# Side-chain edits in a minibinder for the alkene monooxygenase gamma subunit

The target was the gamma subunit of the oxygenase component of a bacterial alkene monooxygenase system.

Target sequence: MSLFPIVGRFVGDFVPHLVAVDTSDTIDQIAEKVAVHTVGRRLPPDPTATGYEVLLDGETLDGGATLEAIMTKREMLPLQWFDVRFKK

Starting binder sequence: SLKEMIKLLDETLEKYKNDPKFRKMLKKQAKQAKKDEKEYLEYVKKNPENLKNLPYEGKKMKNGKYPDASATIIPKIGGLDYPIPPYSPNQ

Computed backbone of the complex, before any changes:
Amino acid sequence: MSLFPIVGRFVGDFVPHLVAVDTSDTIDQIAEKVAVHTVGRRLPPDPTATGYEVLLDGETLDGGATLEAIMTKREMLPLQWFDVRFKK
Amino acid sequence: SLKEMIKLLDETLEKYKNDPKFRKMLKKQAKQAKKDEKEYLEYVKKNPENLKNLPYEGKKMKNGKYPDASATIIPKIGGLDYPIPPYSPNQ
């Protein structure tokens, strides 16, 4: 278990957030940690959404993958920008 | 906690301050953040009456501040200005 700082921005929000995540978090769990700062605040919940989609450098990440698994497959910098949006 | 987040950020920035990939990434992120803010300000300018009708946009707390904008920090890393995104107190 390791804290890792990311930048998260929910699509449709203008405020990116500094978010501390755990390297054992799944991408879906990271999406929740980003979304909590926007959904129900600057944007309403979407009842038609089936979850969240997470993009890093334009690539959609597997929601079931852990951050540490992704880090073994690619170079990961701290403060990288994770985009999060409703999954339809 | 906020204290732990600031310590994590300070350690991270010190470790990576001279990494050219990290510096390039921060420069790209600063451009994107500036673009997002510009787009937001244009929206507000074009739709001043509609701010009341947005469910959550533009609302201020009693003290006149926006709830999620309170913790922006602009670090300097090798002469670059990069606004640190706000830390939400509910995290």

All structures and effects on binding were computed, and none was tested by experiment.

## 1. Tyr40Leu/Tyr87Val

Computed binding for Tyr40Leu/Tyr87Val was essentially unaltered, and the starting design remained the incumbent. Tyr40, in the binder's second helix, had rested against target Phe14, a contact that leucine did not maintain. In a binder loop, Val87 settled against target Leu18, which tyrosine had only grazed. The loss and gain may have cancelled, or both may have been minor.

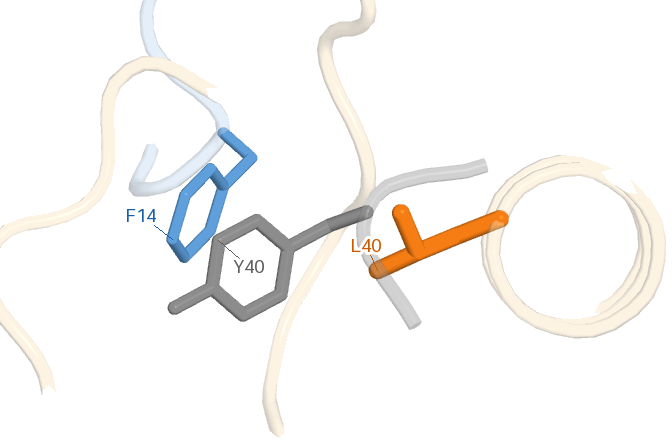
Tyr40Leu beside target Phe14, with the old side chain in gray, the new one in orange and target residues in blue. Dashes in these pictures mark polar contacts in a single prediction; some don't hold up in repeat predictions, and the text doesn't count them.

## 2. Asp68Thr

For Asp68Thr, predicted binding stayed about level, and the incumbent stood. The binder's loop aspartate had formed a salt bridge with target Arg41, whereas the neutral threonine found no lasting partner. That ion pair apparently contributed little in this design.

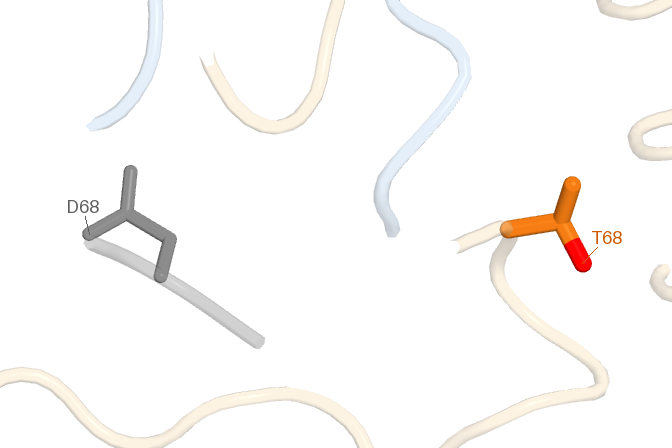
Asp68Thr, with the old binder superimposed on the new pose and no target residue near enough to draw.

## 3. Lys21Arg

Upon the Lys21Arg edit, the complex was predicted to form about as readily, and lysine was retained. Arginine preserved the salt bridge from the second helix to target Glu75 and added packing against Glu75 and Leu77. Elsewhere, binder Ser88 gained a hydrogen bond to target His17. Either positive side chain seemed adequate here.

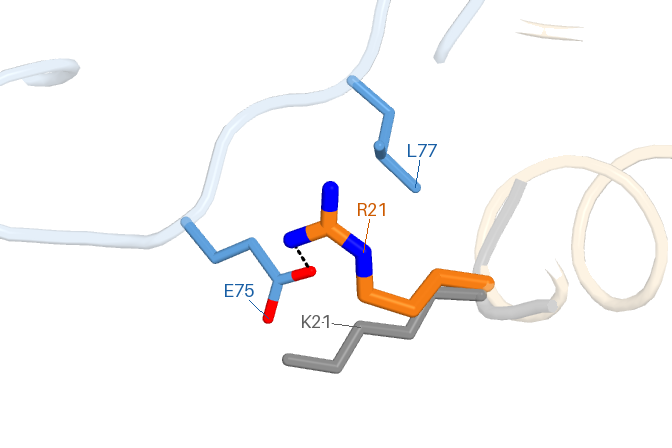
Lys21Arg with target Glu75 and Leu77.

## 4. Pro85Ala

The Pro85Ala variant was predicted to be an improved binder and became the incumbent. Proline, in the binder's second strand, had lain against target Val7, Pro16, His17 and Leu18. Alanine touched target Val15 and His17 and made backbone hydrogen bonds with Pro16 and Leu18, while binder Pro86 gave up its own backbone bond to Leu18.

Proline lacks an amide hydrogen and restricts the backbone. Its replacement probably let the binder strand pair more naturally with the target strand.

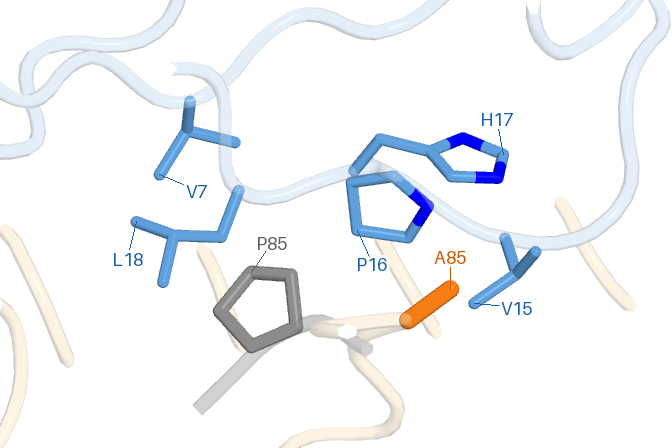
Pro85Ala with target Val7, Val15, Pro16, His17 and Leu18.

## 5. Phe22Val/Pro67Tyr

As a result of Phe22Val/Pro67Tyr, predicted affinity was neither gained nor lost, and neither edit was kept. In the second helix, Phe22 had covered target Pro78 and Leu79, but the smaller valine reached only Pro78. At loop position 67, tyrosine kept proline's contact with target Phe14 and extended to Val15. Added packing at one site may have offset reduced packing at the other.

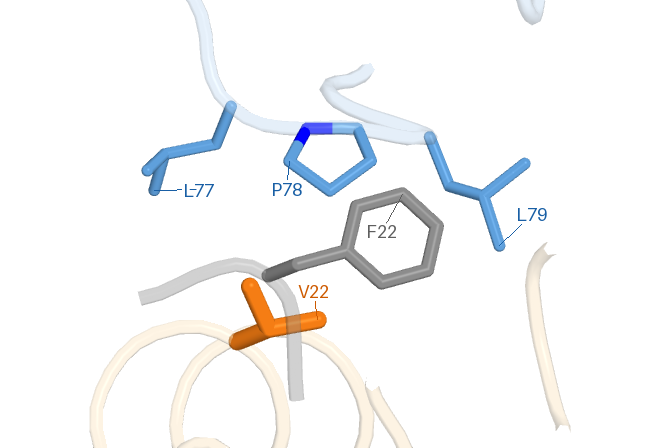
Phe22Val with target Leu77, Pro78 and Leu79.

## 6. Tyr56Phe/Glu57Phe

With Tyr56Phe/Glu57Phe, the modelled binder held the target about as firmly, leaving the incumbent in place. Both original loop residues had only brushed target Arg41. Both phenylalanines made backbone hydrogen bonds with it, and Phe56 also leaned against it. This closer approach brought no evident benefit.

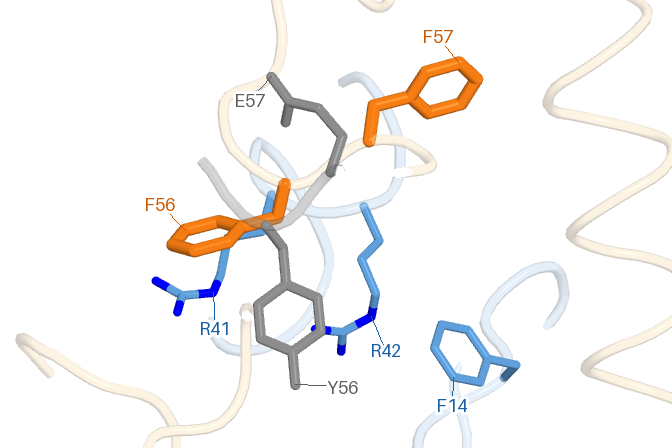
Tyr56Phe/Glu57Phe with target Phe14, Arg41 and Arg42.

## 7. Pro86Ile

The calculation for Pro86Ile gave tighter binding, and the edit joined Ala85 in the incumbent. Proline at this strand position had made only glancing contact with target Leu18, whereas isoleucine nestled against it. A hydrophobic, beta-branched residue suits both a strand and a leucine neighbour, which plausibly explained the gain. Further off, binder Gln29 acquired a hydrogen bond to target Trp81, and binder Tyr66 and Tyr82 met target Val15 and Pro16, respectively.

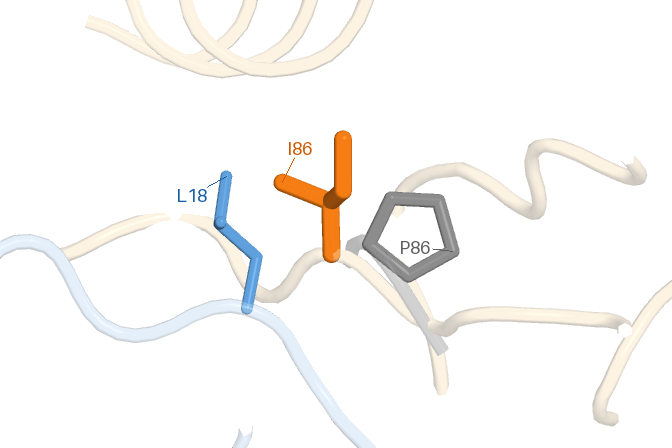
Pro86Ile with target Leu18.

## 8. Thr12Ile/Tyr43Met

For Thr12Ile/Tyr43Met, predicted binding went down, and the pair was set aside. In the first helix, isoleucine touched target Pro78 and Leu79 just as threonine had. In the second, methionine largely lost tyrosine's contact with target Leu43. Binder Tyr16 and Ile84 also parted from target Leu77 and His17, respectively. Poorer coverage of Leu43 was a possible cause, but neither edit was tested alone.

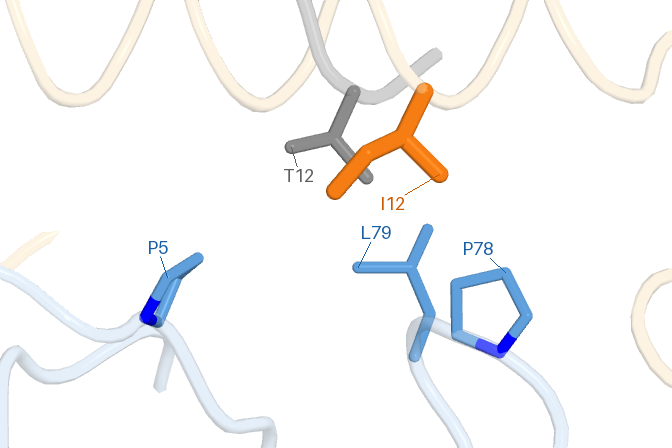
Thr12Ile with target Pro5, Pro78 and Leu79.

## 9. Met61Phe

After Met61Phe, the complex was expected to form about as readily, and the incumbent was unchanged. Both side chains at this loop position merely skimmed target Phe14, suggesting that the site was too peripheral for an aromatic ring to help.

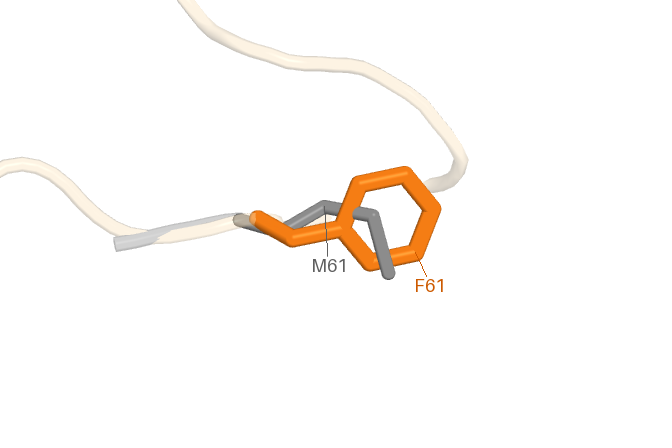
Met61Phe, with no target residue close enough to be shown.

## 10. Asp68Glu/Tyr82Phe

The computed verdict on Asp68Glu/Tyr82Phe was a severely impaired binder, and both edits were dropped. In the incumbent, Asp68 formed salt bridges with target Arg41 and Arg42, while Tyr82 lay against target Pro16 and Trp81 and hydrogen-bonded to the latter. Neither new loop residue kept a steady contact.

Although chemically conservative, these edits moved a charge outward by one methylene and removed a hydroxyl. The earlier tolerance of Asp68Thr cast suspicion on Tyr82Phe, but that result involved a different side chain and background, so the cause remained open.

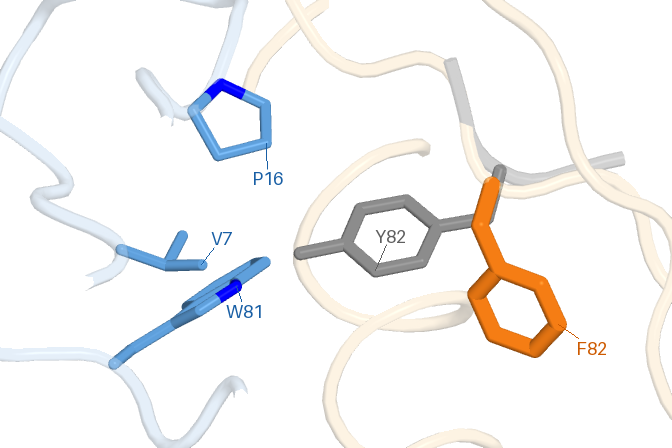
Tyr82Phe with target Val7, Pro16 and Trp81.

## 11. Ala33His/Glu57Ala

As a result of Ala33His/Glu57Ala, predicted affinity was gained, and both edits entered the incumbent. In the second helix, Ala33 had touched target Trp81; histidine instead lay against target Phe14 and hydrogen-bonded to its backbone. In the loop, Ala57 made a backbone hydrogen bond with target Arg41, which glutamate had scarcely reached. Either edit could have helped, although Phe57 had made the same bond in variant 6 without a gain.

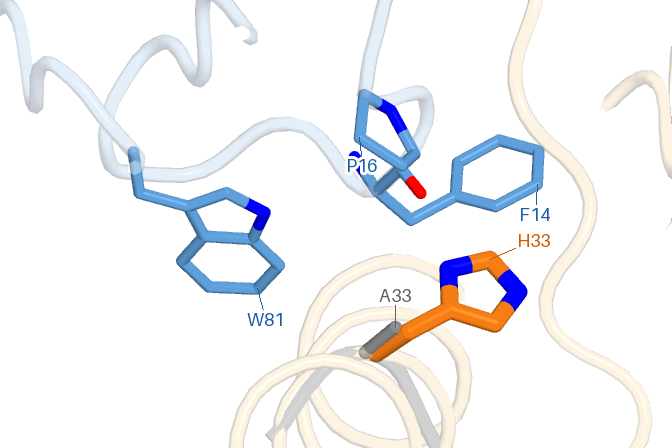
Ala33His with target Phe14, Pro16 and Trp81.

## 12. Glu37Arg

With Glu37Arg, the binder was predicted to hold the target about as firmly, and glutamate stayed. Both residues at this second-helix position rested against target Phe14. Tolerance of a charge reversal suggested that the contact relied on the aliphatic stem common to both.

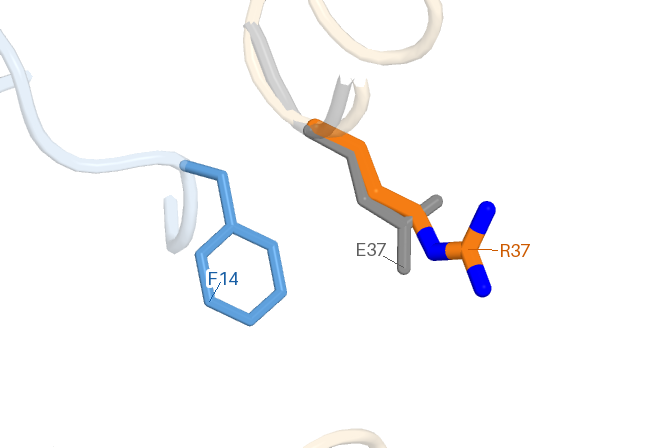
Glu37Arg with target Phe14.

## 13. Tyr16Arg

Computed binding for Tyr16Arg was weaker, so the incumbent kept its tyrosine. Both side chains reached from the first helix to target Pro78, but an aromatic face probably suited the proline ring better than a flexible, charged group did. Indirect changes may also have mattered, since binder Leu9 lost contact with target Leu18 and binder His33 shifted its packing from target Phe14 to Pro16.

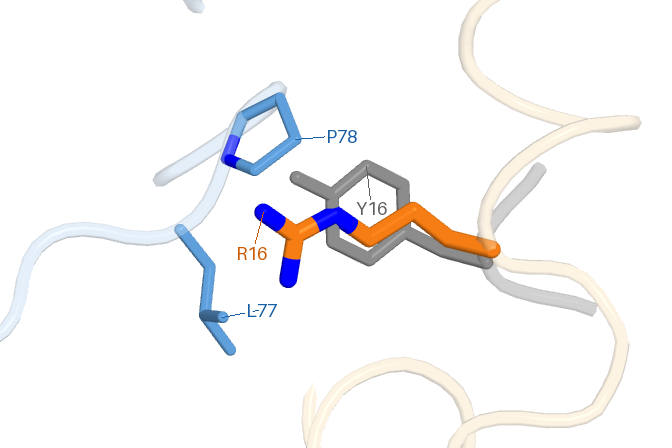
Tyr16Arg with target Leu77 and Pro78.

## 14. His33Ala/Pro75Val

For His33Ala/Pro75Val, predicted binding held steady, and the incumbent stood. Binder residue 33 gave up its contacts with target Phe14 and returned to Trp81, while loop residue 75 had no regular target partner in either form. Histidine therefore looked dispensable. This pointed to Glu57Ala as the source of the gain in variant 11, provided that Pro75Val had no compensating effect.

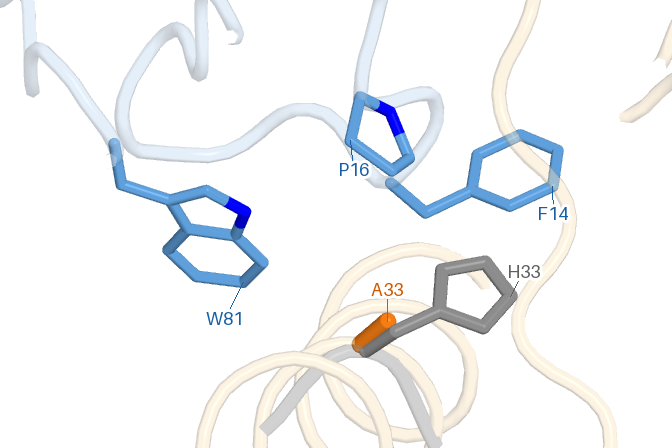
His33Ala with target Phe14, Pro16 and Trp81.

## 15. Tyr66Phe/Ala85Phe

Upon the Tyr66Phe/Ala85Phe edits, the complex was predicted to form far less readily, and the variant was discarded. Loop residue 66 kept its contacts with target Phe14 and Val15. Phe85 retained the strand's backbone bonds but exchanged alanine's contact with target His17 for one with Val15. Binder Gln29 and Tyr82 both lost their hydrogen bonds to target Trp81. A bulky ring at the strand junction may have disturbed the fit, though the missing Tyr66 hydroxyl could not be excluded.

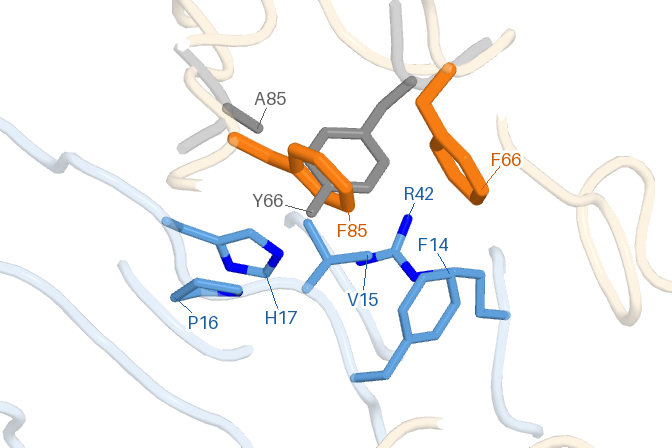
Tyr66Phe/Ala85Phe with target Phe14, Val15, Pro16, His17 and Arg42.

## 16. Gln29Met

The Gln29Met variant was predicted to be an impaired binder and was not carried forward. From the second helix, glutamine had hydrogen-bonded to target Trp81 and to the backbone of Leu79. Methionine lay against target Gln80 and Trp81 but made neither bond. A long nonpolar side chain may have shielded these polar groups from water without offering them a partner.

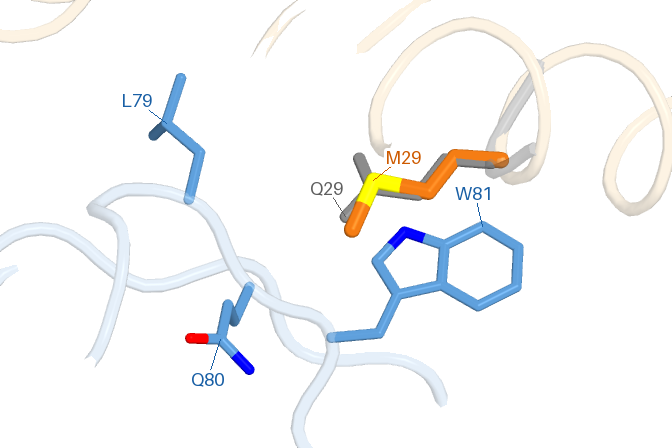
Gln29Met with target Leu79, Gln80 and Trp81.

## 17. Tyr56Phe

Tyr56Phe alone brought neither gain nor loss of predicted affinity, and the incumbent remained. Phenylalanine reproduced the loop tyrosine's packing and backbone hydrogen bond with target Arg41. The hydroxyl appeared unnecessary, in agreement with variant 6.

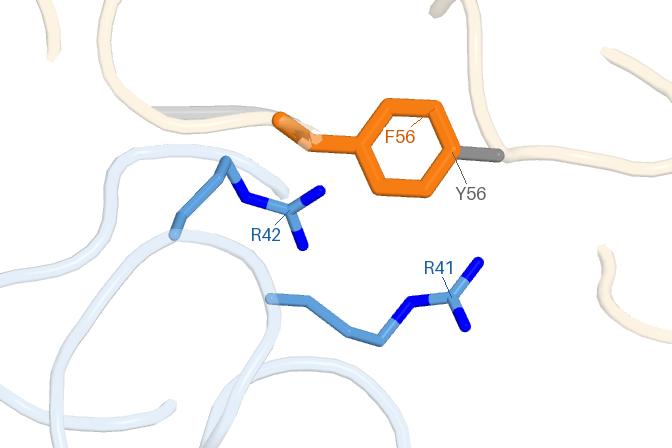
Tyr56Phe with target Arg41 and Arg42.

## 18. Gln29Ser

With Gln29Ser, the modelled binder held the target about as firmly, and glutamine was retained. Serine still touched target Trp81 but made neither of glutamine's hydrogen bonds, and binder Tyr82 lost its bond to Trp81 as well. Missing hydrogen bonds alone therefore seemed insufficient to explain the methionine result. A small polar residue perhaps left room for water where methionine did not.

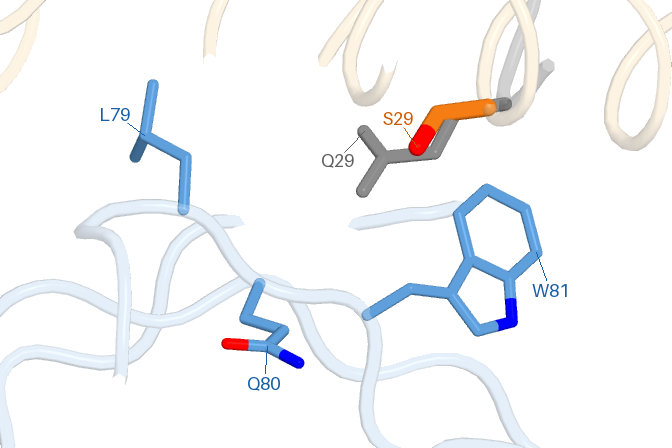
Gln29Ser with target Leu79, Gln80 and Trp81.

## 19. Ala85Ser

The calculation for Ala85Ser gave weaker binding, and alanine stayed. Serine preserved the backbone bonds with target Pro16 and Leu18 but lost the contact with His17, and its hydroxyl may have been costly to bury. Of the residues tried at this strand position, only alanine combined those bonds with packing against His17.

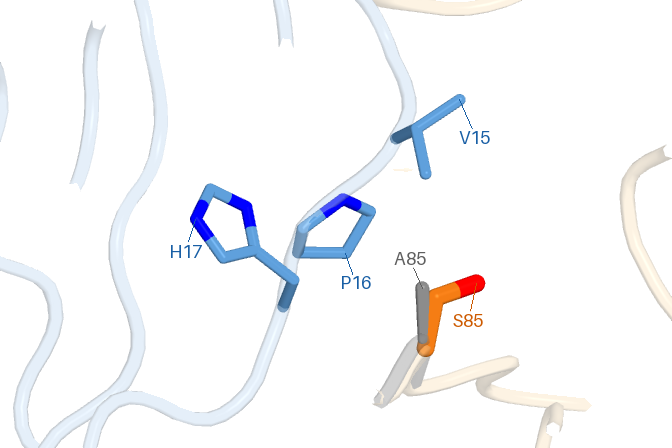
Ala85Ser with target Val15, Pro16 and His17.

## The final design and the target's preferences

The best design was variant 11, which carried Ala33His/Glu57Ala/Pro85Ala/Pro86Ile. It was predicted to bind far better than the starting design, and its interface was modelled with confidence.

Final binder sequence: SLKEMIKLLDETLEKYKNDPKFRKMLKKQAKQHKKDEKEYLEYVKKNPENLKNLPYAGKKMKNGKYPDASATIIPKIGGLDYPIAIYSPNQ

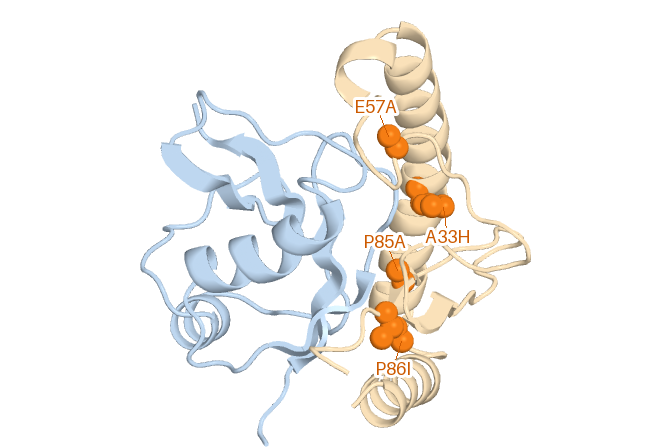
The whole final complex, with the target in pale blue, the binder in pale orange and side chains that differ from the start as orange spheres.

The predictions most clearly favored a binder strand paired with target Pro16 to Leu18, with a small nonpolar alanine at binder position 85 and a branched, hydrophobic isoleucine at 86. Around target Pro78 to Trp81, they favored an aromatic residue at binder position 16 and a polar one, glutamine or serine, at 29.

Along target Arg41 to Leu43, the preferred design offered Tyr43, Asp68 and backbone hydrogen bonds from positions 56 and 57, and either tyrosine or phenylalanine served at 56. Support for binder Tyr43, Ala57 and Tyr82 came only from paired edits. Binder positions 21, 37 and 61 tolerated the replacements tried, as apparently did 33.

The predictions argued against proline at binder positions 85 and 86, serine at 85, arginine at 16 and methionine at 29. They also disfavored Thr12Ile/Tyr43Met and, most strongly, Asp68Glu/Tyr82Phe and Tyr66Phe/Ala85Phe, so bulk at position 85 and even conservative edits in the contacting loops called for caution.